# Fitting a minibinder to a TonB C-terminal domain

A phenylalanine sits on a loop of the target, a TonB C-terminal domain-containing protein from Flavobacterium, with a strand on one side and a helix on the other. A helical minibinder of 94 residues is modelled against this surface. All structures and binding effects here come from computation, not experiment.

Target: MKKFFTFLVLLVSFAGFSQLGGEDEVYLGGEITNPKFQGGDVTNFHKYVREHFDMSKLEKPGKMVATFTVSETGTIENLRLTEFIGPTSAQEFIKIIKAAPKWEPAKKAGKPYAIKITLPLVFQKG

Starting binder: SKKLKSAKKLYEFIKKIAKKMEEEEEDEELDEKLTYAQIMLEAVKEFEEEAEEKGEEDVSEDEIYKRLRKMLKLDKDLAKFFDKIWDLFLKELQ

Here is the predicted structure of the unmutated complex.
């Protein structure tokens, strides 16, 4: 009894990815694309906050300053007020920032990158 | 000054807690808690200013709580944090 095995030679057309994994990573070092809010820069977020702020919650004219991180997923984290006018306006300010739609995150070398934002706003209603 | 003694004690108590929180580097929610402490301090300050304008010298702790809680109710997490601080404050008075 004889058994014959026929061997088919298959041409494997895979692009080898070892070239990507074994080659140098190119750092564009120091190049950061700023985060975007609703298709614009930070000034779109200034407009968003001003449009949503209930002016009846403002105790007096003044300046409020928030700092927060726009995370790699575009969420707001580590929110802090470094300057505010009064307890009611501070809570209104925080509420609006917390409720904001997700940002487009910053990018560093094409990858999402967490970045800290400082947001100063002046309120002039007396 | 003897005016608004309980409110002034509360103010100093909140400052003391905020300072202790800053010294404890292991709290993941430190930024939020420090912001809440600052807002509470401003609420006490606003209460003191209003009470002085009305000539109030001896406001009960219960009335202080009610007025402050009304100012601090827009942010639910802040309101909860204030209630914890208030409970600690009452224990210190005992």
């Amino acid at each position: 009894m004889k058994k014959f095995f026929t061997f088919l030679v298959l041409l494997v057309s895979f692009a080898g990815f070892s070239q990507l994994g074994g080659e140098d990573e190119v750092y564009l070092g120091g190049e950061i694309t700023n985060p975007k809010f609703q298709g614009g820069d930070v000034t779109n977020f200034h407009k968003y906050v001003r449009e949503h702020f209930d002016m009846s919650k403002l105790e007096k004219p003044g300046k409020m300053v928030a700092t927060f991180t726009v995370s790699e997923t575009g969420t707001i984290e580590n929110l802090r007020l470094t300057e505010f006018i009064g307890p009611t306006s501070a809570q209104e300010f925080i509420k609006i920032i917390k409720a904001a739609p997700k940002w487009e995150p910053a990018k560093k070398a094409g990858k999402p990158y967490a970045i800290k934002i400082t947001l100063p706003l002046v309120f002039q209603k007396g | 000054s003897k005016k608004l003694k309980s409110a002034k004690k509360l103010y100093e108590f909140i400052k003391k807690i905020a300072k202790k929180m800053e010294e404890e580097e292991e709290d993941e929610e430190l930024d939020e808690k420090l912001t809440y402490a600052q807002i509470m301090l401003e609420a006490v300050k606003e209460f003191e200013e209003e009470a002085e304008e009305k000539g109030e010298e001896d406001v009960s702790e219960d009335e202080i709580y009610k007025r402050l809680r009304k100012m601090l109710k827009l942010d639910k997490d802040l309101a909860k944090f204030f209630d914890k601080i208030w409970d600690l404050f009452l224990k210190e008075l005992q």

That phenylalanine is the target's F84. The binder's second helix runs past it, touching the target's strand at R80 and L81 and its helix at P87, A90 and K98. Farther along, the loop between the binder's third and fourth helices meets target Q91.

Each candidate makes one or two swaps in the running best, initially the starting binder. Swap positions always refer to the binder.

## The second helix

Q: Binder D31 forms a salt bridge with target R80, while binder E32 grazes target L79 and K98. What comes of D to W at position 31 with E to Y at position 32?

A: The predicted effect is strongly negative, and no reliable pose emerges. Trading acids for bulky rings may suit this basic patch poorly, though the swaps cannot be judged separately.

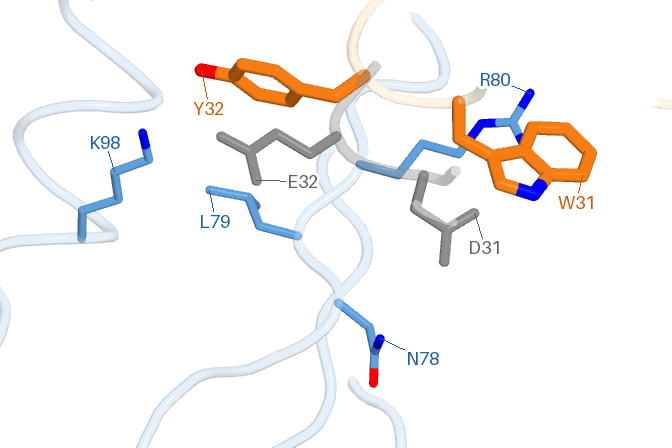
D to W at position 31 and E to Y at position 32, laid onto the earlier pose, with old side chains gray, new ones orange, and target N78, L79, R80 and K98 blue. The close-ups each come from a single predicted structure, whose polar contacts are dashed; the text goes by what most predictions agree on, which may be fewer bonds.

Q: Binder E42 rests against target F84. How does E to S at position 42 fare?

A: This candidate is expected to be a stronger binder and becomes the running best. The serine touches both F84 and P87 on the target. A small, uncharged side chain probably fits beside these nonpolar rings better than a long acid.

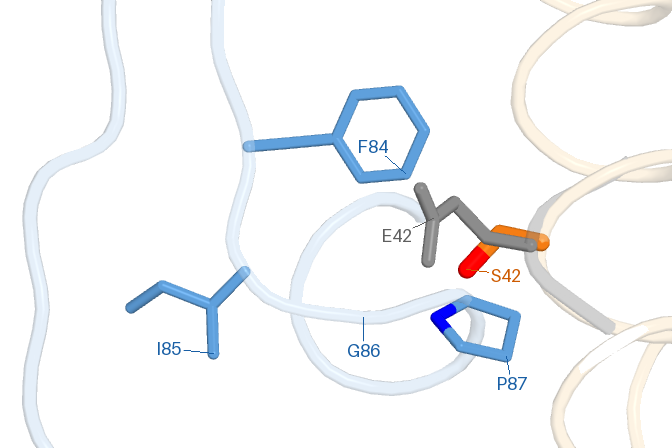
E to S at position 42, beside target F84 and P87.

## The third helix and the target's loop

Q: The backbone of binder M71 hydrogen-bonds to target Q91, which binder L72 only brushes. What about M to N at position 71 with L to T at position 72?

A: A much weaker binder is expected. Both positions keep their contacts, but binder L74 and D75 lose their backbone hydrogen bonds to target Q91. The polar replacements may unsettle the end of the third helix.

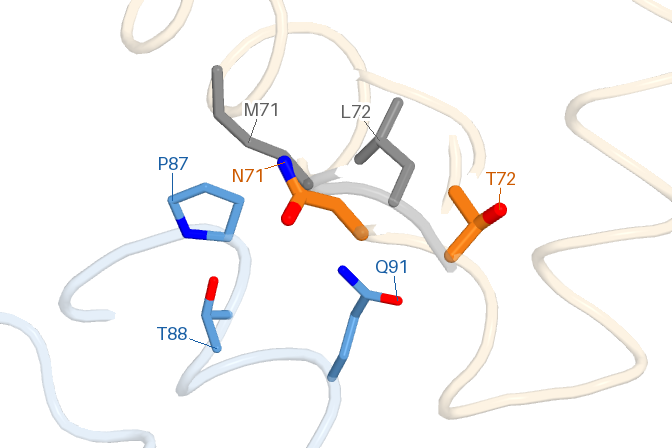
M to N at position 71 and L to T at position 72, near target P87, T88 and Q91.

Q: In the running best, D31 lies against target N78 and R80, and binder S42 against target F84 and P87. What follows from D to W at position 31 with S to F at position 42?

A: The predicted effect is large and negative. The tryptophan touches target R80 but loses N78, the phenylalanine keeps the serine's partners, and binder Y36 reaches target I94. Lost charge or added bulk could be responsible.

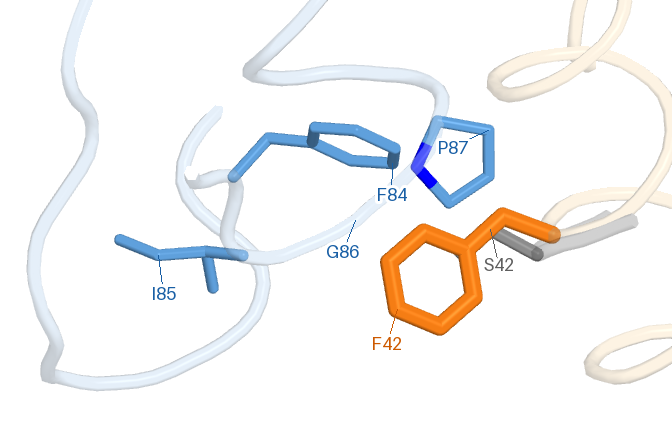
S to F at position 42, beside target F84 and P87.

## The fourth helix

Q: Binder D77 makes only glancing contact with target K98. What does D to M at position 77 do?

A: The predicted effect is about neutral, so the running best stays. The methionine finds no lasting partner, and binder S42 loses contact with target P87. This peripheral acid seems to contribute little.

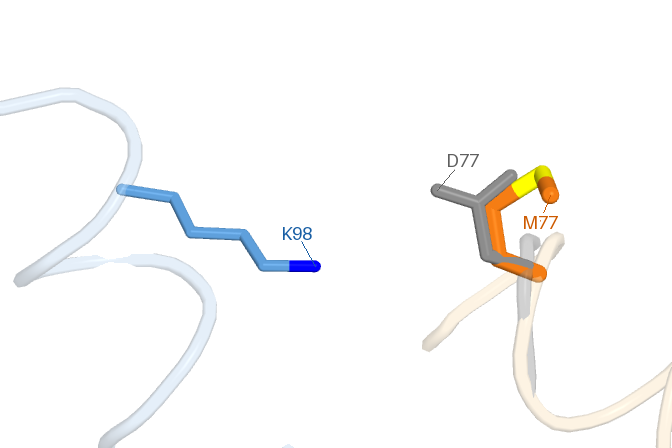
D to M at position 77, near target K98.

Q: Binder L78 leans on target Q91. What is the result of L to D at position 78?

A: The candidate is expected to be a far weaker binder. The aspartate scarcely reaches target Q91 and K98. Binder M71 moves its backbone hydrogen bond from target Q91 to T88, and binder L74 loses its bond to target Q91 and its contact with K57. A charge in place of nonpolar packing probably disturbs the neighbouring loop.

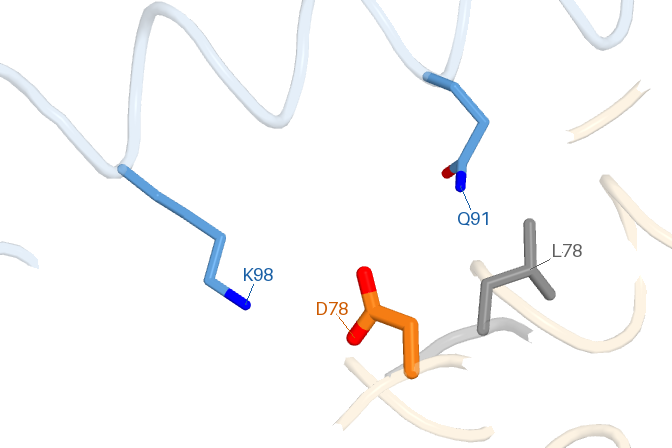
L to D at position 78, with target Q91 and K98.

## Along the second helix's face

Q: Binder A43 sits against target P87. How does A to L at position 43 turn out?

A: Predicted binding is essentially unchanged, and the swap is not kept. The leucine still touches target P87 and binder Y36 gains target I94, while binder L74 and D75 lose their backbone bonds to target Q91. Losing those bonds is apparently not always costly.

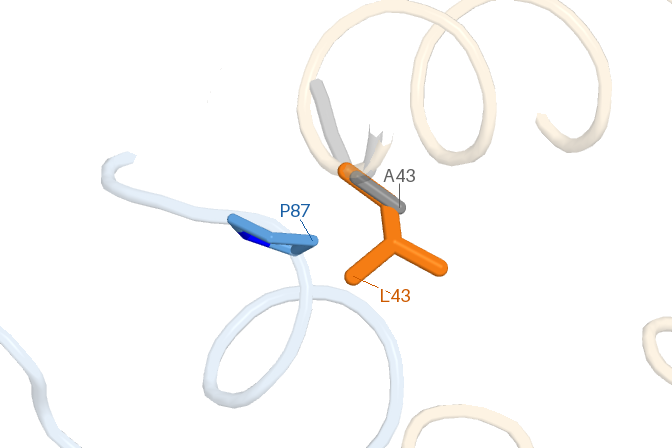
A to L at position 43 beside target P87, with the old binder laid onto the new pose.

Q: Binder I39 nestles among target F84, P87 and A90. What happens with I to Y at position 39?

A: The predicted effect is sharply negative, and the binder cannot be placed with confidence. Tyrosine's long ring and hydroxyl probably do not fit the nonpolar space that isoleucine fills.

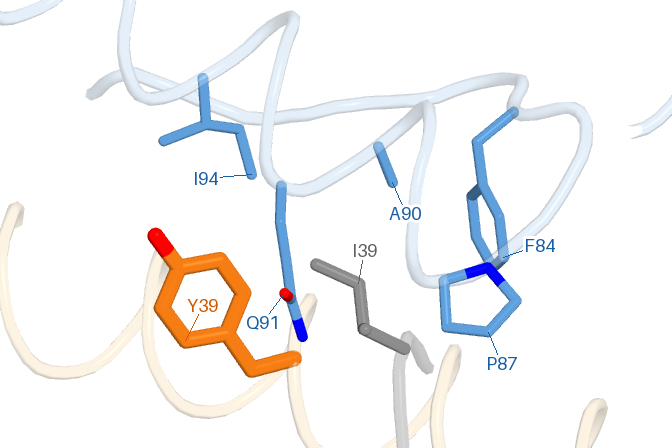
I to Y at position 39, among target F84, P87, A90 and I94.

Q: In the running best, E32 forms a salt bridge with target K98. What about E to D at position 32?

A: A weaker binder is expected. The aspartate hardly reaches target K98, and binder D75 also loses its bridge to that lysine. Among other shifts, binder T35 moves its hydrogen bond from the backbone of target L81 to that of L79. With the charge unchanged, shorter reach is the likely cause.

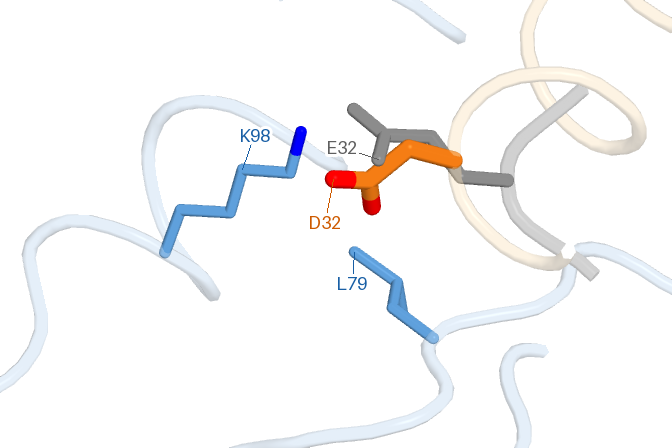
E to D at position 32, with target L79 and K98.

Q: Binder D31 contacts target N78 and R80. What comes of D to A at position 31?

A: The predicted effect is strongly negative. Alanine only skims those residues, binder T35 loses its bond to target L81, and binder I39 parts from target F84. The acid beside the target's arginine may help hold the whole helix in place.

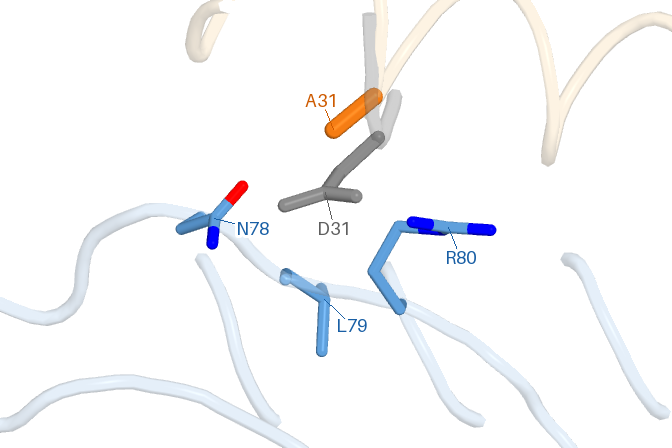
D to A at position 31, near target N78, L79 and R80.

Q: Binder I39 and S42 both touch target F84 and P87, and the isoleucine also meets target A90. How do I to M at position 39 and S to V at position 42 fare together?

A: This is expected to be a much weaker binder, with no dependable pose. Flexible methionine may fill the space less well, or branched valine may crowd it, but the pair leaves that open.

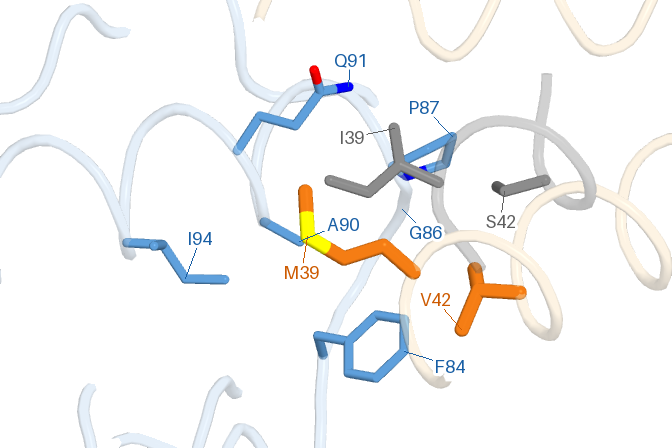
I to M at position 39 and S to V at position 42, with target F84, P87 and A90.

## Around the binder's loop

Q: Binder L72 brushes target Q91, while binder L74 touches target K57 and Q91 and bonds to the latter through its backbone. What follows from L to M at position 72 with L to A at position 74?

A: Little change is predicted, and neither swap is carried forward. The methionine remains marginal, and the alanine keeps its bond and contact with target Q91 but loses K57. Binder S42 also leaves target P87, and binder D75 loses its bridge to target K98. The leucine side chain at position 74 seems dispensable.

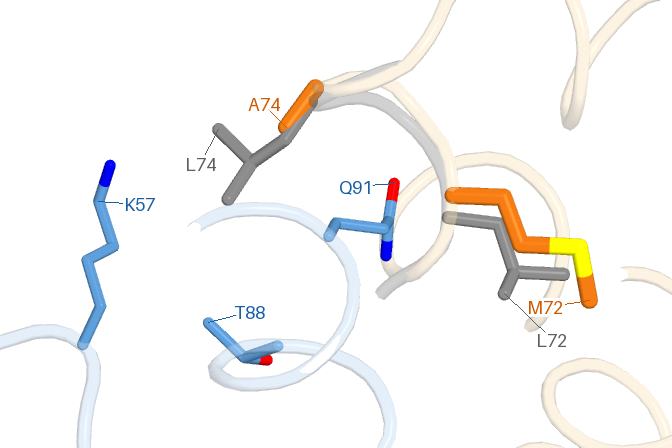
L to M at position 72 and L to A at position 74, near target K57, T88 and Q91.

Q: Binder L30 has no consistent contact with the target, and binder L78 rests on target Q91. What happens with L to A at position 30 and L to V at position 78?

A: The predicted effect is positive, and both swaps join S42 in the running best. The alanine still has no partner, and the valine stays on target Q91. Binder Y36 and D75 gain contact with target I94, and binder L74 with target E92, although binder E32 loses its salt bridge. The smaller valine may let the binder settle closer to the target's helix, but either swap could be responsible.

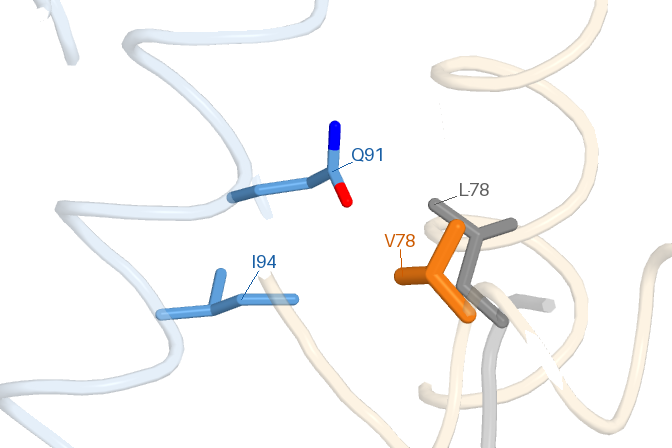
L to V at position 78, with target Q91 and I94.

## The edges and centre of the interface

Q: Binder E28 now touches and hydrogen-bonds to target N78, while binder S42 meets target F84 and P87. What is the result of E to T at position 28 with S to G at position 42?

A: The candidate is expected to be a weaker binder. Threonine keeps the contacts with target N78, and binder D31 regains a salt bridge with target R80. However, glycine only grazes target P87, and both it and binder I39 lose target F84. That points tentatively to glycine, which also tends to destabilize helices.

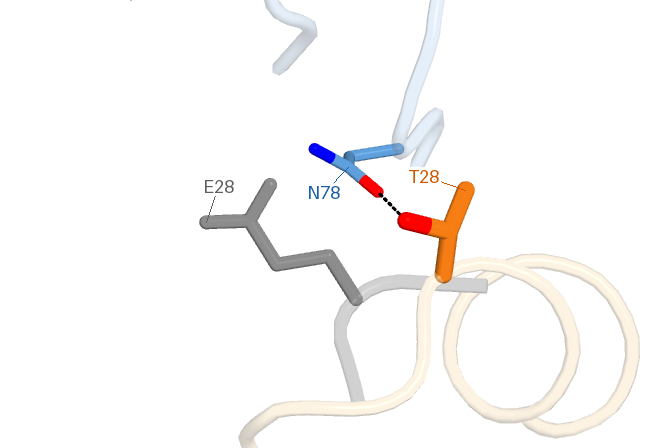
E to T at position 28 beside target N78, with the old binder laid onto the new pose.

Q: Binder L72 lies just within reach of target Q91. What does L to Y at position 72 do?

A: The predicted effect is large and negative. Tyrosine presses against target Q91, but binder Y36 loses target I94, and binder L74 loses target K57 and E92. The ring may make its own contact by pushing neighbours away.

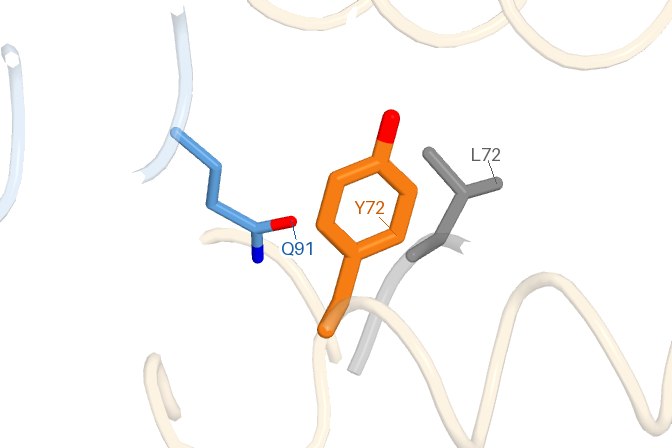
L to Y at position 72, beside target Q91.

Q: Binder I39 still lies among target F84, P87 and A90. How does I to E at position 39 turn out?

A: A far weaker binder is expected, and its pose is uncertain. Burying a charge against these nonpolar residues would probably cost the glutamate its water without offering a partner.

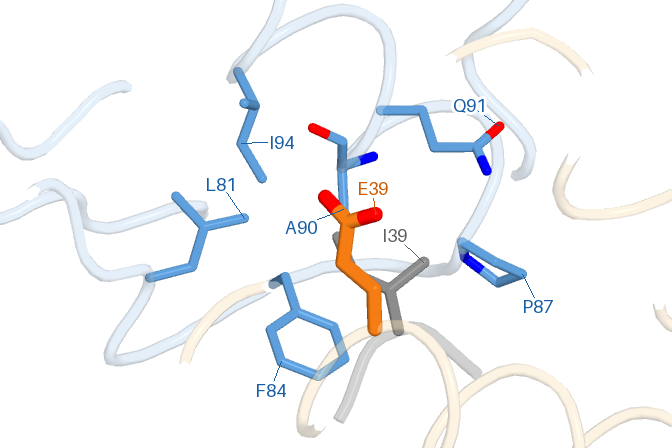
I to E at position 39, among target L81, F84, P87, A90 and I94.

## The whole interface

The best design overall carries L to A at position 30, E to S at position 42 and L to V at position 78. It is expected to be a much stronger binder than the start, and its interface is confidently modelled.

Final binder: SKKLKSAKKLYEFIKKIAKKMEEEEEDEEADEKLTYAQIMLSAVKEFEEEAEEKGEEDVSEDEIYKRLRKMLKLDKDVAKFFDKIWDLFLKELQ

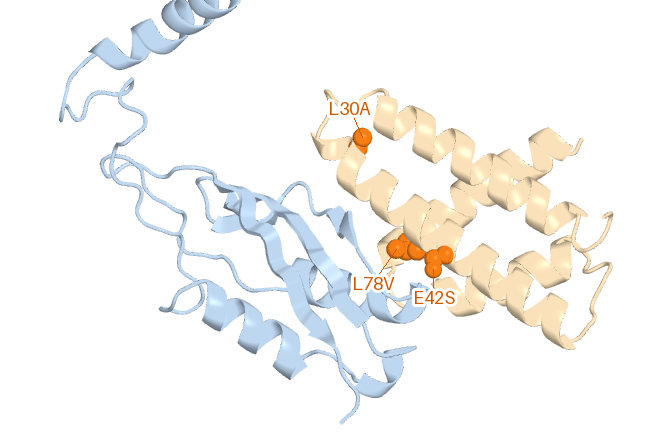
The final complex, with the target pale blue, the binder pale orange and side chains that differ from the start as orange spheres.

At the centre, the predictions favor isoleucine at binder position 39, against target F84, P87 and A90, over an aromatic or acidic residue. Beside it, position 42 does best with small, uncharged serine. Phenylalanine, valine and glycine there appear only in poorer candidates, though always with another swap.

Toward the target's basic residues, the predictions favor aspartate at position 31, beside target R80, and glutamate over the shorter aspartate at position 32, near target K98. Binder T35 and Y36 supply hydrogen bonds nearby, but their roles are untested.

Around target Q91, the binder hydrogen-bonds through its backbone, and the predictions favor moderately sized nonpolar side chains at positions 72 and 78. Positions 43, 74 and 77 tolerate the swaps tried. The changes to avoid are an acid at position 39 or 78, a bulky ring at 39 or 72, and loss of the aspartate at 31.